The antibody covers a patch of a bacterial lysine–tRNA ligase, or possibly one domain of it, where a helix leads through a loop into a strand. This surface mixes exposed backbone and hydrophobic side chains with acidic residues and lysines.

Target sequence: MELQFVESSMIQAFGYDEKTETLLVIFNSGKTYQYSEVPKETYEGLLASDSKGSYMRNFVIDCYPYVLMKKR

Starting antibody Fv: VH: QVQLVQSGAEVKKPGASVKVSCKAFGYTFTRHAIHWVRQAPGQGLEWVGWIIPKDGRTNYAQKFQGRVTMTRDTSISTAYMELSRLRSDDTAVYYCARPSDQDYSSYFFMYWGQGTMVTVSS VL: DIQMTQSPSSVSASVGDRVTIACRASQSINDHLNWYQQRPGKAPQLLIYAADDLASGVPSRFSGSGSGTDFTLTINSLQPEDFATYYCQQIPNPPYTFGGGTKLEIK

A model of the two together, with the target as the first chain:
């Protein structure tokens, strides 16, 4: 999974694995969430969006199964 | 207050189909998945699948692939689960459930419907 | 699919007892394990999430522990309302499998 680093008020980076349909998002808070069953179309929308924070709130947050990734 | 209200008990013959409804109250229906879980009498919980109401995308446990169809009608905040070619071992209580909000550190089924008993007998 | 094995399948205990219920995953799930309580005739209710975090309103006599593959639910000083069936559940890997359940009965 390759990370895309961005300038956003909400997130630092995100990455997507098409084979597993898994979206990884690193928030500015330092928390990393893994979202399961994310359609490629949703990832592509995030990639293309002008506001990553707005897109996350509308199309990702709460919509898909998630886990909070723990640091070592 | 979040509430999930399911349709009433059903009695079906083998080979028939059943469609169970789950009406959501107290939250924006398109903002959360709806999961379906069943429980045969005296048995454990078995995950059937989920639907994403925002776009209608579904994911089914392999055991139910080809027999289950999950749909929703966003205009009435209602999710549906239809199970076809019923067998006696499909006799169970069928629950709908809504997951936790992301401000929790983990994903869990936070709200459950009251359950719908489906009995399959000849 | 991740298999979840609970033990024991049933346990008889008295009010005031300490009870420990085990759950084992067939592969590591880190701390992504939930515990549900189900009283007879009712839908399951969340008890513990993320292996050891108590759900809101859950009494402190309940505790969870473990990570990786081996998890436990402990009930200290058992109360009459605790006689129920307990299920573990793994997340995030669909199918979101449950353990077979542990029925806690009054002795």
């Amino acid at each position: 999974m390759e990370l895309q680093f961005v300038e956003s008020s909400m997130i630092q980076a995100f990455g997507y694995d098409e084979k597993t349909e898994t979206l990884l998002v690193i928030f500015n808070s330092g928390k990393t969430y893994q979202y399961s069953e994310v359609p490629k179309e949703t990832y592509e929308g995030l990639l293309a969006s002008d506001s990553k924070g707005s897109y996350m709130r509308n199309f990702v947050i709460d919509c898909y199964p998630y886990v909070l990734m723990k640091k070592r | 207050q979040v509430q999930l209200v399911q349709s009433g008990a059903e009695v079906k013959k083998p080979g028939a189909s059943v469609k169970v409804s789950c009406k959501a109250f107290g939250y924006t229906f398109t903002r959360h998945a709806i999961h379906w879980v069943r429980q045969a009498p005296g048995q454990g919980l078995e995950w059937v699948g989920w639907i994403i109401p925002k776009d209608g995308r579904t994911n089914y446990a392999q055991k139910f692939q080809g027999r289950v169809t999950m749909t929703r009608d966003t205009s009435i905040s209602t999710a549906y689960m239809e199970l076809s070619r019923l067998r006696s071992d499909d006799t169970a209580v069928y629950y709908c459930a809504r997951p936790s909000d992301q401000d929790y550190s983990s994903y869990f089924f936070m709200y459950w419907g009251q359950g719908t008993m489906v009995t399959v007998s000849s | 699919d991740i298999q979840m094995t609970q033990s024991p399948s049933s346990v008889s205990a008295s009010v005031g007892d300490r009870v420990t219920i085990a759950c084992r995953a067939s592969q590591s799930i880190n701390d992504h394990l939930n515990w549900y309580q189900q009283r007879p005739g009712k839908a399951p209710q969340l008890l513990i999430y993320a292996a050891d975090d108590l759900a809101s309103g859950v009494p402190s006599r309940f505790s969870g522990s473990g990570s990786g593959t081996d998890f436990t639910l402990t009930i200290n000083s058992l109360q009459p309302e605790d006689f129920a069936t307990y299920y573990c559940q793994q997340i995030p890997n669909p199918p979101y499998t449950f353990g077979g359940g542990t029925k806690l009965e009054i002795k």

All structures and binding effects described here are computed predictions, and none has been measured. Antibody residues carry H: for the heavy chain or L: for the light chain, while target residues have no prefix. Numbering is sequential along each chain and follows no antibody scheme.

At the start, CDR-H1 pairs with D62, CDR-H2 covers E37 and Y64, CDR-H3 runs alongside Y66, and the light chain reaches V67 and K70. Each design modifies the best design so far, and its substitutions are dropped unless predicted binding improves.

## Design 1

H:I52→V + H:N59→E + H:Y104→L changes an isoleucine resting on Y64, an asparagine hydrogen-bonded to E37, and a tyrosine whose backbone bonds to Y66. Predicted binding is greatly reduced relative to the start. No reliable pose emerges, so repulsion between the new glutamate and E37 is only a possibility.

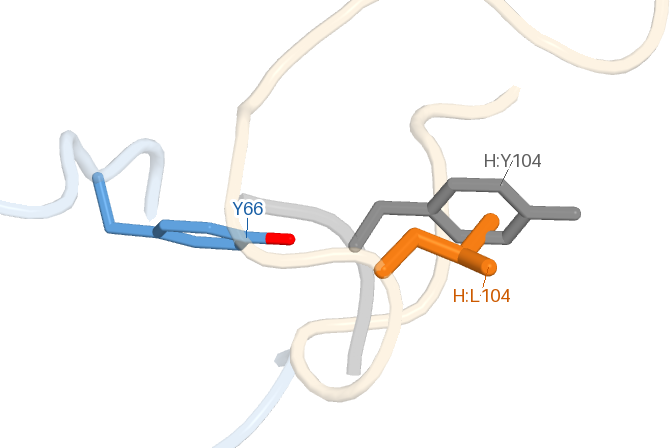
H:Y104→L beside Y66, with the old side chain gray, the new one orange and target residues blue. The close-ups each come from a single predicted structure, whose polar contacts are dashed; some don't hold up in repeat predictions, and the text doesn't count them.

## Design 2

In H:A33→M + H:W50→L + H:Y104→M, the original alanine grazes D62 and C63, the tryptophan covers E37, Y64 and P65, and the tyrosine's backbone bonds to Y66. The result is sharply reduced predicted binding, with the antibody's placement uncertain. Crowding a small site while removing a broad ring may spoil the fit.

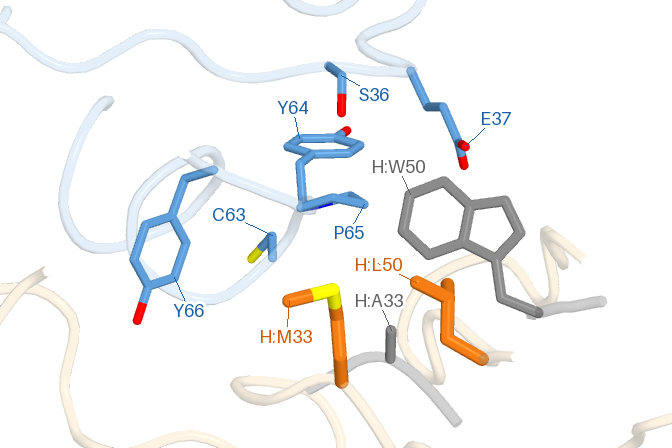
H:A33→M + H:W50→L near S36, E37 and C63 through Y66.

## Design 3

H:D101→L + H:Y107→M replaces an aspartate that sits near the like-charged D62 and bonds to Y66 through its backbone, along with a tyrosine lying against P65 and Y66. Predicted binding is reduced by a wide margin. Any relief of repulsion appears outweighed, but the modelled complex is too uncertain to show why.

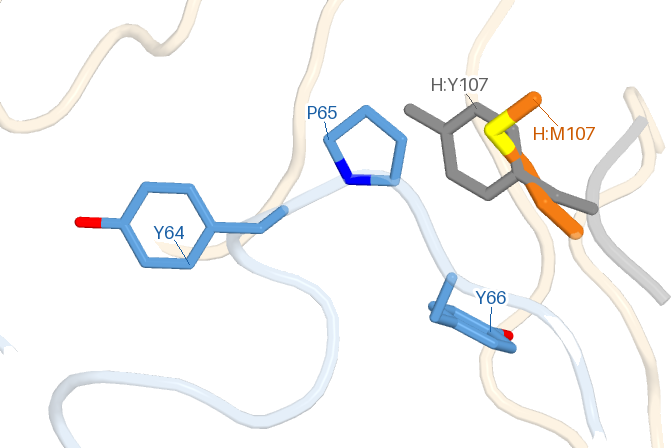
H:Y107→M with Y64, P65 and Y66.

## Design 4

Before H:I52→F + H:P99→S, the isoleucine touches Y64 and the proline has no lasting target contact. With the pair, predicted binding is reduced. The phenylalanine meets C63, the serine brushes D62, and H:W50 leaves P65, although hydrogen bonds form elsewhere. Losing the rigid proline might loosen CDR-H3.

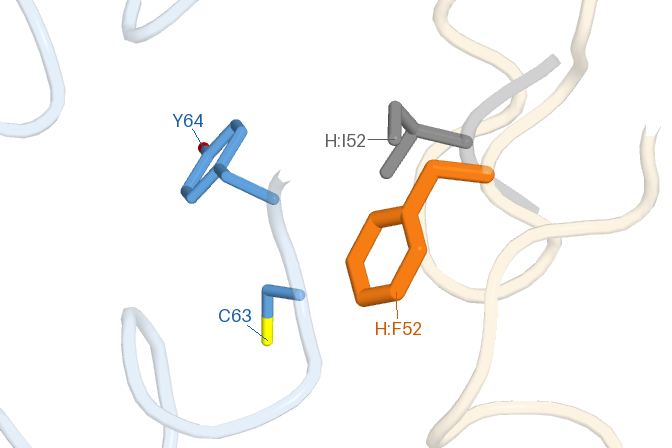
H:I52→F beside C63 and Y64.

## Design 5

H:Q102→Y + L:H32→F alters both chains. The glutamine nestles among Y33, Y35, I61 and Y66, hydrogen-bonding to Y35 and, through backbone, to Y33 and D62, while the histidine touches V67. Predicted binding is strongly reduced, and no dependable pose remains. Tyrosine may be too bulky for the glutamine's niche, though either substitution could be responsible.

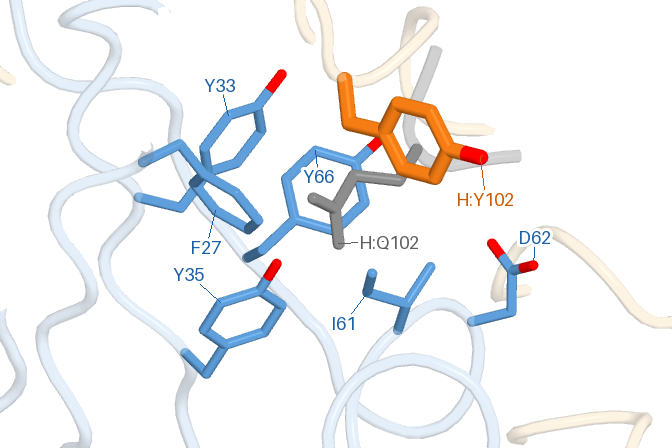
H:Q102→Y among F27, Y33, Y35, I61, D62 and Y66.

## Design 6

H:I52→F + H:D55→N replaces the isoleucine on Y64 and an aspartate that skims P39 and Y64. Predicted binding is improved, making this the best design so far.

The pose shifts. H:F52 spreads across D62, C63, Y64 and P65, H:N55 meets C63, and H:K54 bonds to the backbone of R57 and I61, while H:R31 loses its bond to R57. A broader ring and less negative charge plausibly suit this acidic loop. Phenylalanine also appears in design 4, so its value seems to depend on the accompanying substitution.

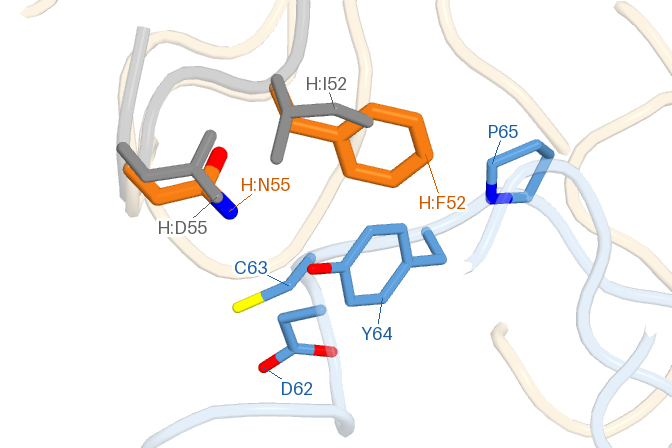
H:I52→F + H:D55→N against D62 through P65, with the old binder laid onto the new pose.

## Design 7

H:R31→G + H:Y107→F exchanges an arginine salt-bridged to D62 and the tyrosine on P65 and Y66. Compared with design 6, predicted binding is greatly reduced. Glycine scarcely reaches D62, and phenylalanine keeps only P65. The missing salt bridge is a likely cause, though lost packing on Y66 may contribute.

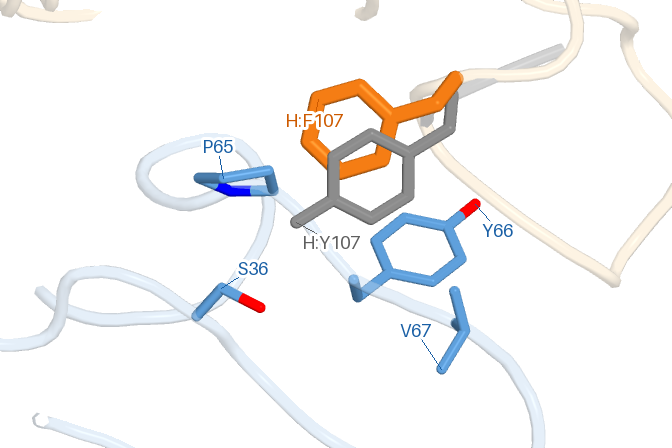
H:Y107→F near S36, P65, Y66 and V67.

## Design 8

In H:W50→Y + H:M110→Q, the outgoing tryptophan lies against E37 and P65, and the methionine has no consistent target contact. Here predicted binding is improved, and both substitutions carry forward.

Tyrosine keeps the packing and adds a hydrogen bond to E37, suggesting that a ring with a hydroxyl suits this partly polar site. H:Q110 stays off the target, though an indirect effect is possible. Elsewhere, L:D52 and L:D53 gain salt bridges to K70.

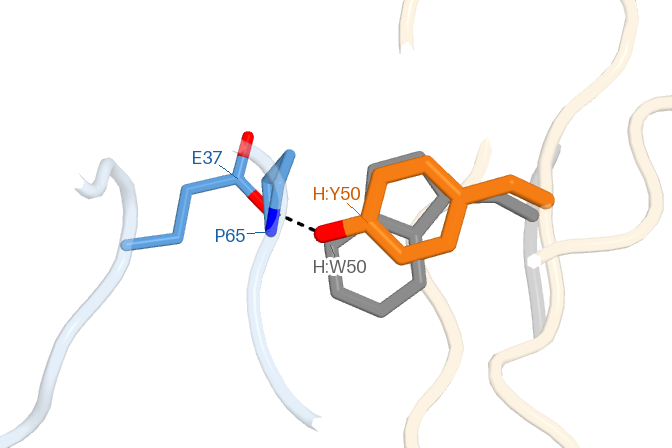
H:W50→Y with E37 and P65.

## Design 9

H:D101→N + H:Y104→E acts on CDR-H3, where the aspartate now lacks a steady partner and the tyrosine rests on V67 while pairing backbones with L68. Predicted binding is reduced from that of design 8. The asparagine remains unengaged, and the glutamate keeps the backbone bond but leans on L68. Losing aromatic cover over V67 may matter, as may the loss of H:D103's packing on Y33.

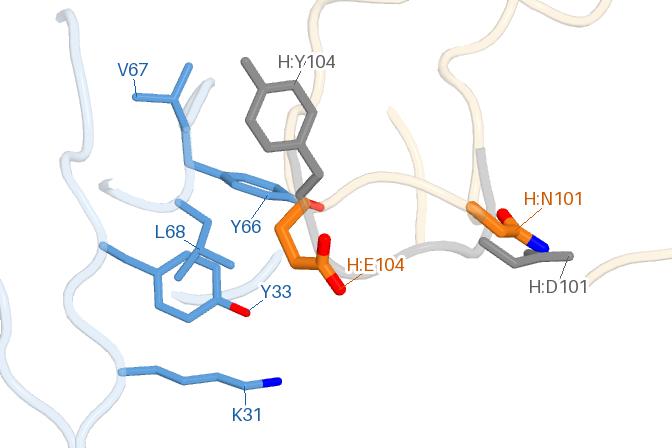
H:D101→N + H:Y104→E near K31, Y33 and Y66 through L68.

## Design 10

H:N55→R + H:N59→D + H:Y107→L changes residues that, respectively, touch C63, hydrogen-bond to E37 and rest on P65. Together they give improved predicted binding and become the best design so far.

The long arginine reaches the backbone of N58 and lies along F59 and C63, while leucine preserves the P65 contact. H:D59 puts a negative charge beside E37, yet H:R57 gains a salt bridge to that glutamate. The aspartate may help position H:R57, though no substitution's contribution is isolated.

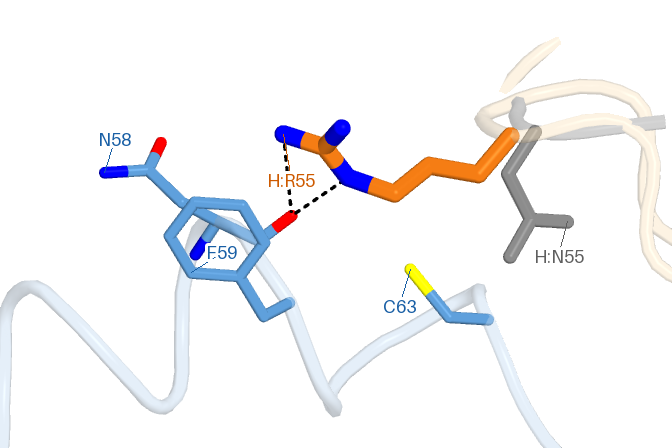
H:N55→R with N58, F59 and C63.

## Design 11

H:F52→I + H:D59→N restores two starting residues, replacing the ring spanning D62 through P65 and the aspartate beside E37. Against design 10, predicted binding is sharply reduced. Isoleucine reaches only C63 and Y64, while asparagine regains its bond to E37. The smaller packing surface is a plausible cause, but the aspartate may also be more useful than its charge suggests.

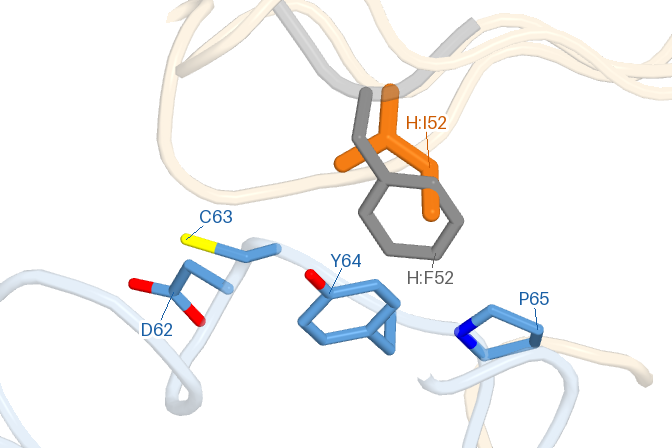
H:F52→I against D62, C63, Y64 and P65.

## Design 12

H:R55→L + H:S105→G + H:S106→P replaces the arginine on N58, F59 and C63, plus two serines bonded to the backbone of Y66. Predicted binding is much reduced. Leucine retains only C63, glycine makes glancing contacts, proline disengages, and H:D103 loses its bonds to K31 and Y33. Lost hydrogen bonds probably matter: neither serine replacement has a hydroxyl, and proline also lacks a backbone NH.

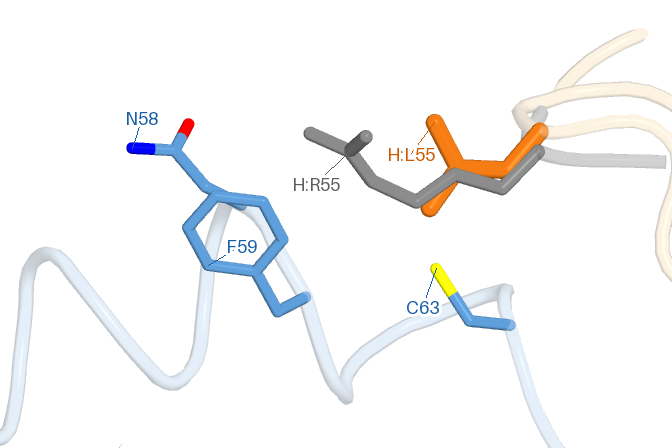
H:R55→L with N58, F59 and C63.

## Design 13

Before H:D59→N + H:S105→L, the aspartate adjoins E37, and the serine touches V67 and bonds to Y66's backbone. The pair leaves predicted binding greatly reduced. Asparagine bonds to E37, and leucine meets L68 while making a backbone bond to Y66. However, H:D103 leaves Y33 and H:Y104 leaves V67, so the added bulk may displace the loop. H:D59→N, shared with design 11, is also a suspect.

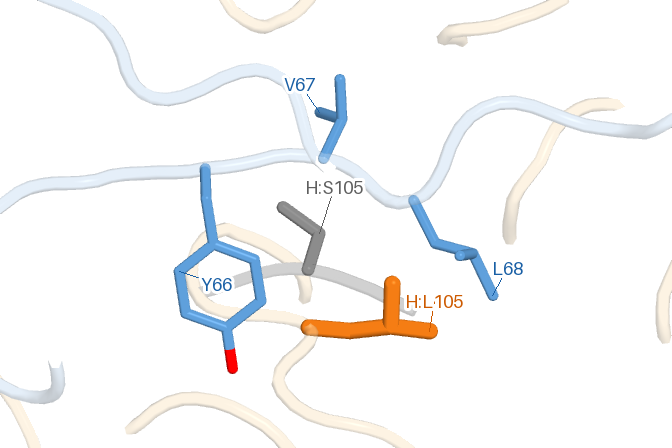
H:S105→L beside Y66, V67 and L68.

## Design 14

H:R57→K + L:Y96→H swaps an arginine that pairs with E37 and rests on Y64, and a tyrosine that grazes S36, E37 and P65. Predicted binding is reduced. Lysine keeps Y64 but bonds to E37's backbone in place of the salt bridge, and histidine makes no stable contact. Arginine's forked tip may engage the carboxylate better.

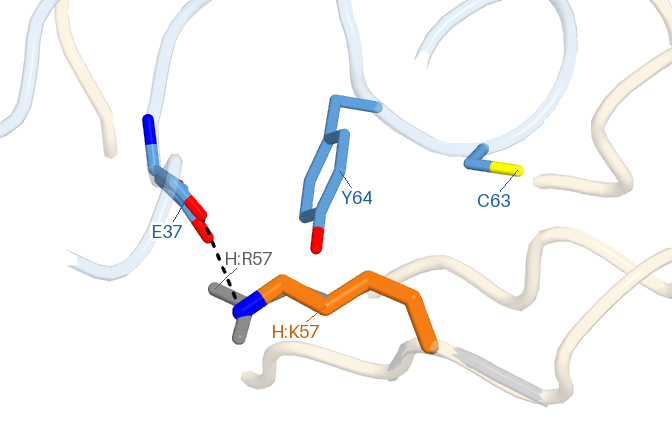
H:R57→K near E37, C63 and Y64.

## Design 15

H:R31→Q + H:R55→F + H:D59→E changes the arginine paired with D62, the arginine bonded to N58, and the aspartate beside E37. Predicted binding is severely reduced, with no trustworthy pose. Removing two positive charges could plausibly weaken attraction to this acidic patch.

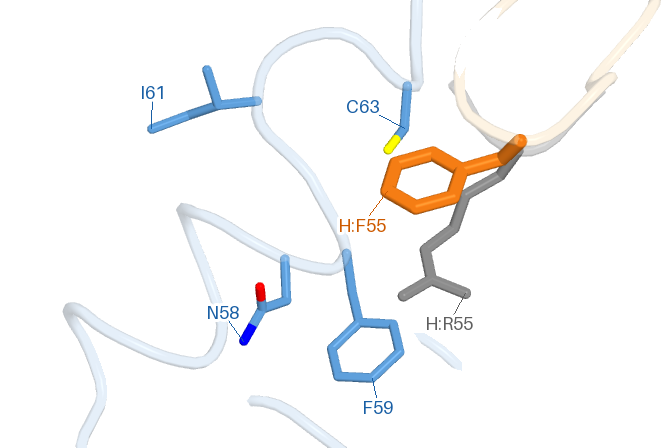
H:R55→F near N58, F59, I61 and C63, with the variant laid onto the earlier design's pose.

## Design 16

H:Y50→W + H:S105→G + H:S106→P replaces the tyrosine contacting E37 and P65 and both serines bonded to Y66. Predicted binding is greatly reduced, and the complex cannot be modelled with confidence. Design 12 shares the serine substitutions, which points toward them without proving the case.

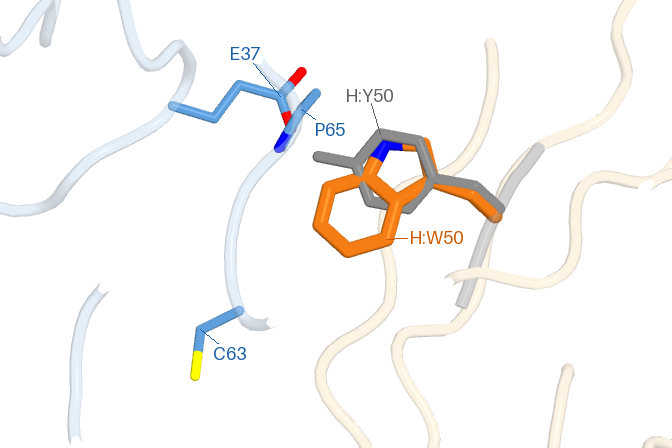
H:Y50→W with E37, C63 and P65.

## The overall best design

Design 10 is the best overall, with a confidently modelled interface and predicted binding greatly improved over the start. It carries H:W50→Y + H:I52→F + H:D55→R + H:N59→D + H:Y107→L + H:M110→Q.

Final sequence: VH: QVQLVQSGAEVKKPGASVKVSCKAFGYTFTRHAIHWVRQAPGQGLEWVGYIFPKRGRTDYAQKFQGRVTMTRDTSISTAYMELSRLRSDDTAVYYCARPSDQDYSSLFFQYWGQGTMVTVSS VL: DIQMTQSPSSVSASVGDRVTIACRASQSINDHLNWYQQRPGKAPQLLIYAADDLASGVPSRFSGSGSGTDFTLTINSLQPEDFATYYCQQIPNPPYTFGGGTKLEIK

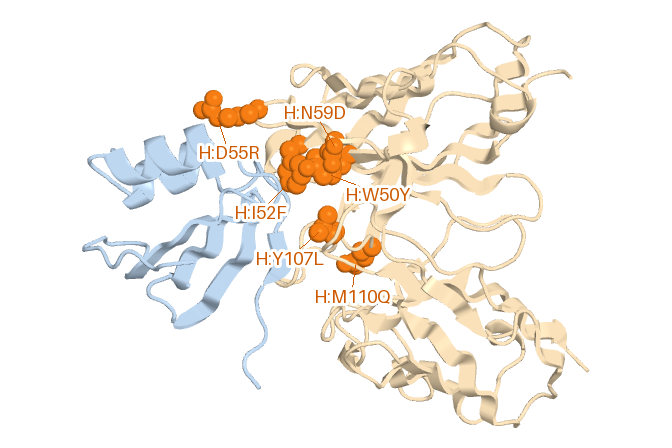
The whole final complex, with the target pale blue, the binder pale orange and side chains that differ from the start as orange spheres.

## What this target wants

Because substitutions always come in groups here, preferences at single positions are inferences. The predictions favor aromatic packing over the target's loop, with phenylalanine at H:52 spanning D62 through P65 and tyrosine at H:50 touching P65 while bonding to E37. Around these they favor long, positive side chains: H:R31 for D62, H:R57 for E37, and H:K54 and H:R55 for exposed backbone near the helix end. Aspartate at H:59 belongs to the favored combination despite neighboring E37.

Along the strand, the predictions favor small hydrogen-bonding serines at H:105 and H:106, with H:Y104 covering V67. Leucine at H:107 suffices for P65. Acidic residues suit the target's lysines, with H:D103 meeting K31 and L:D31, L:D52 and L:D53 surrounding K70.

The predictions argue against removing the interface arginines, shrinking the ring at H:52, or putting glycine, proline or a bulky side chain in place of the serines that hold the target's backbone.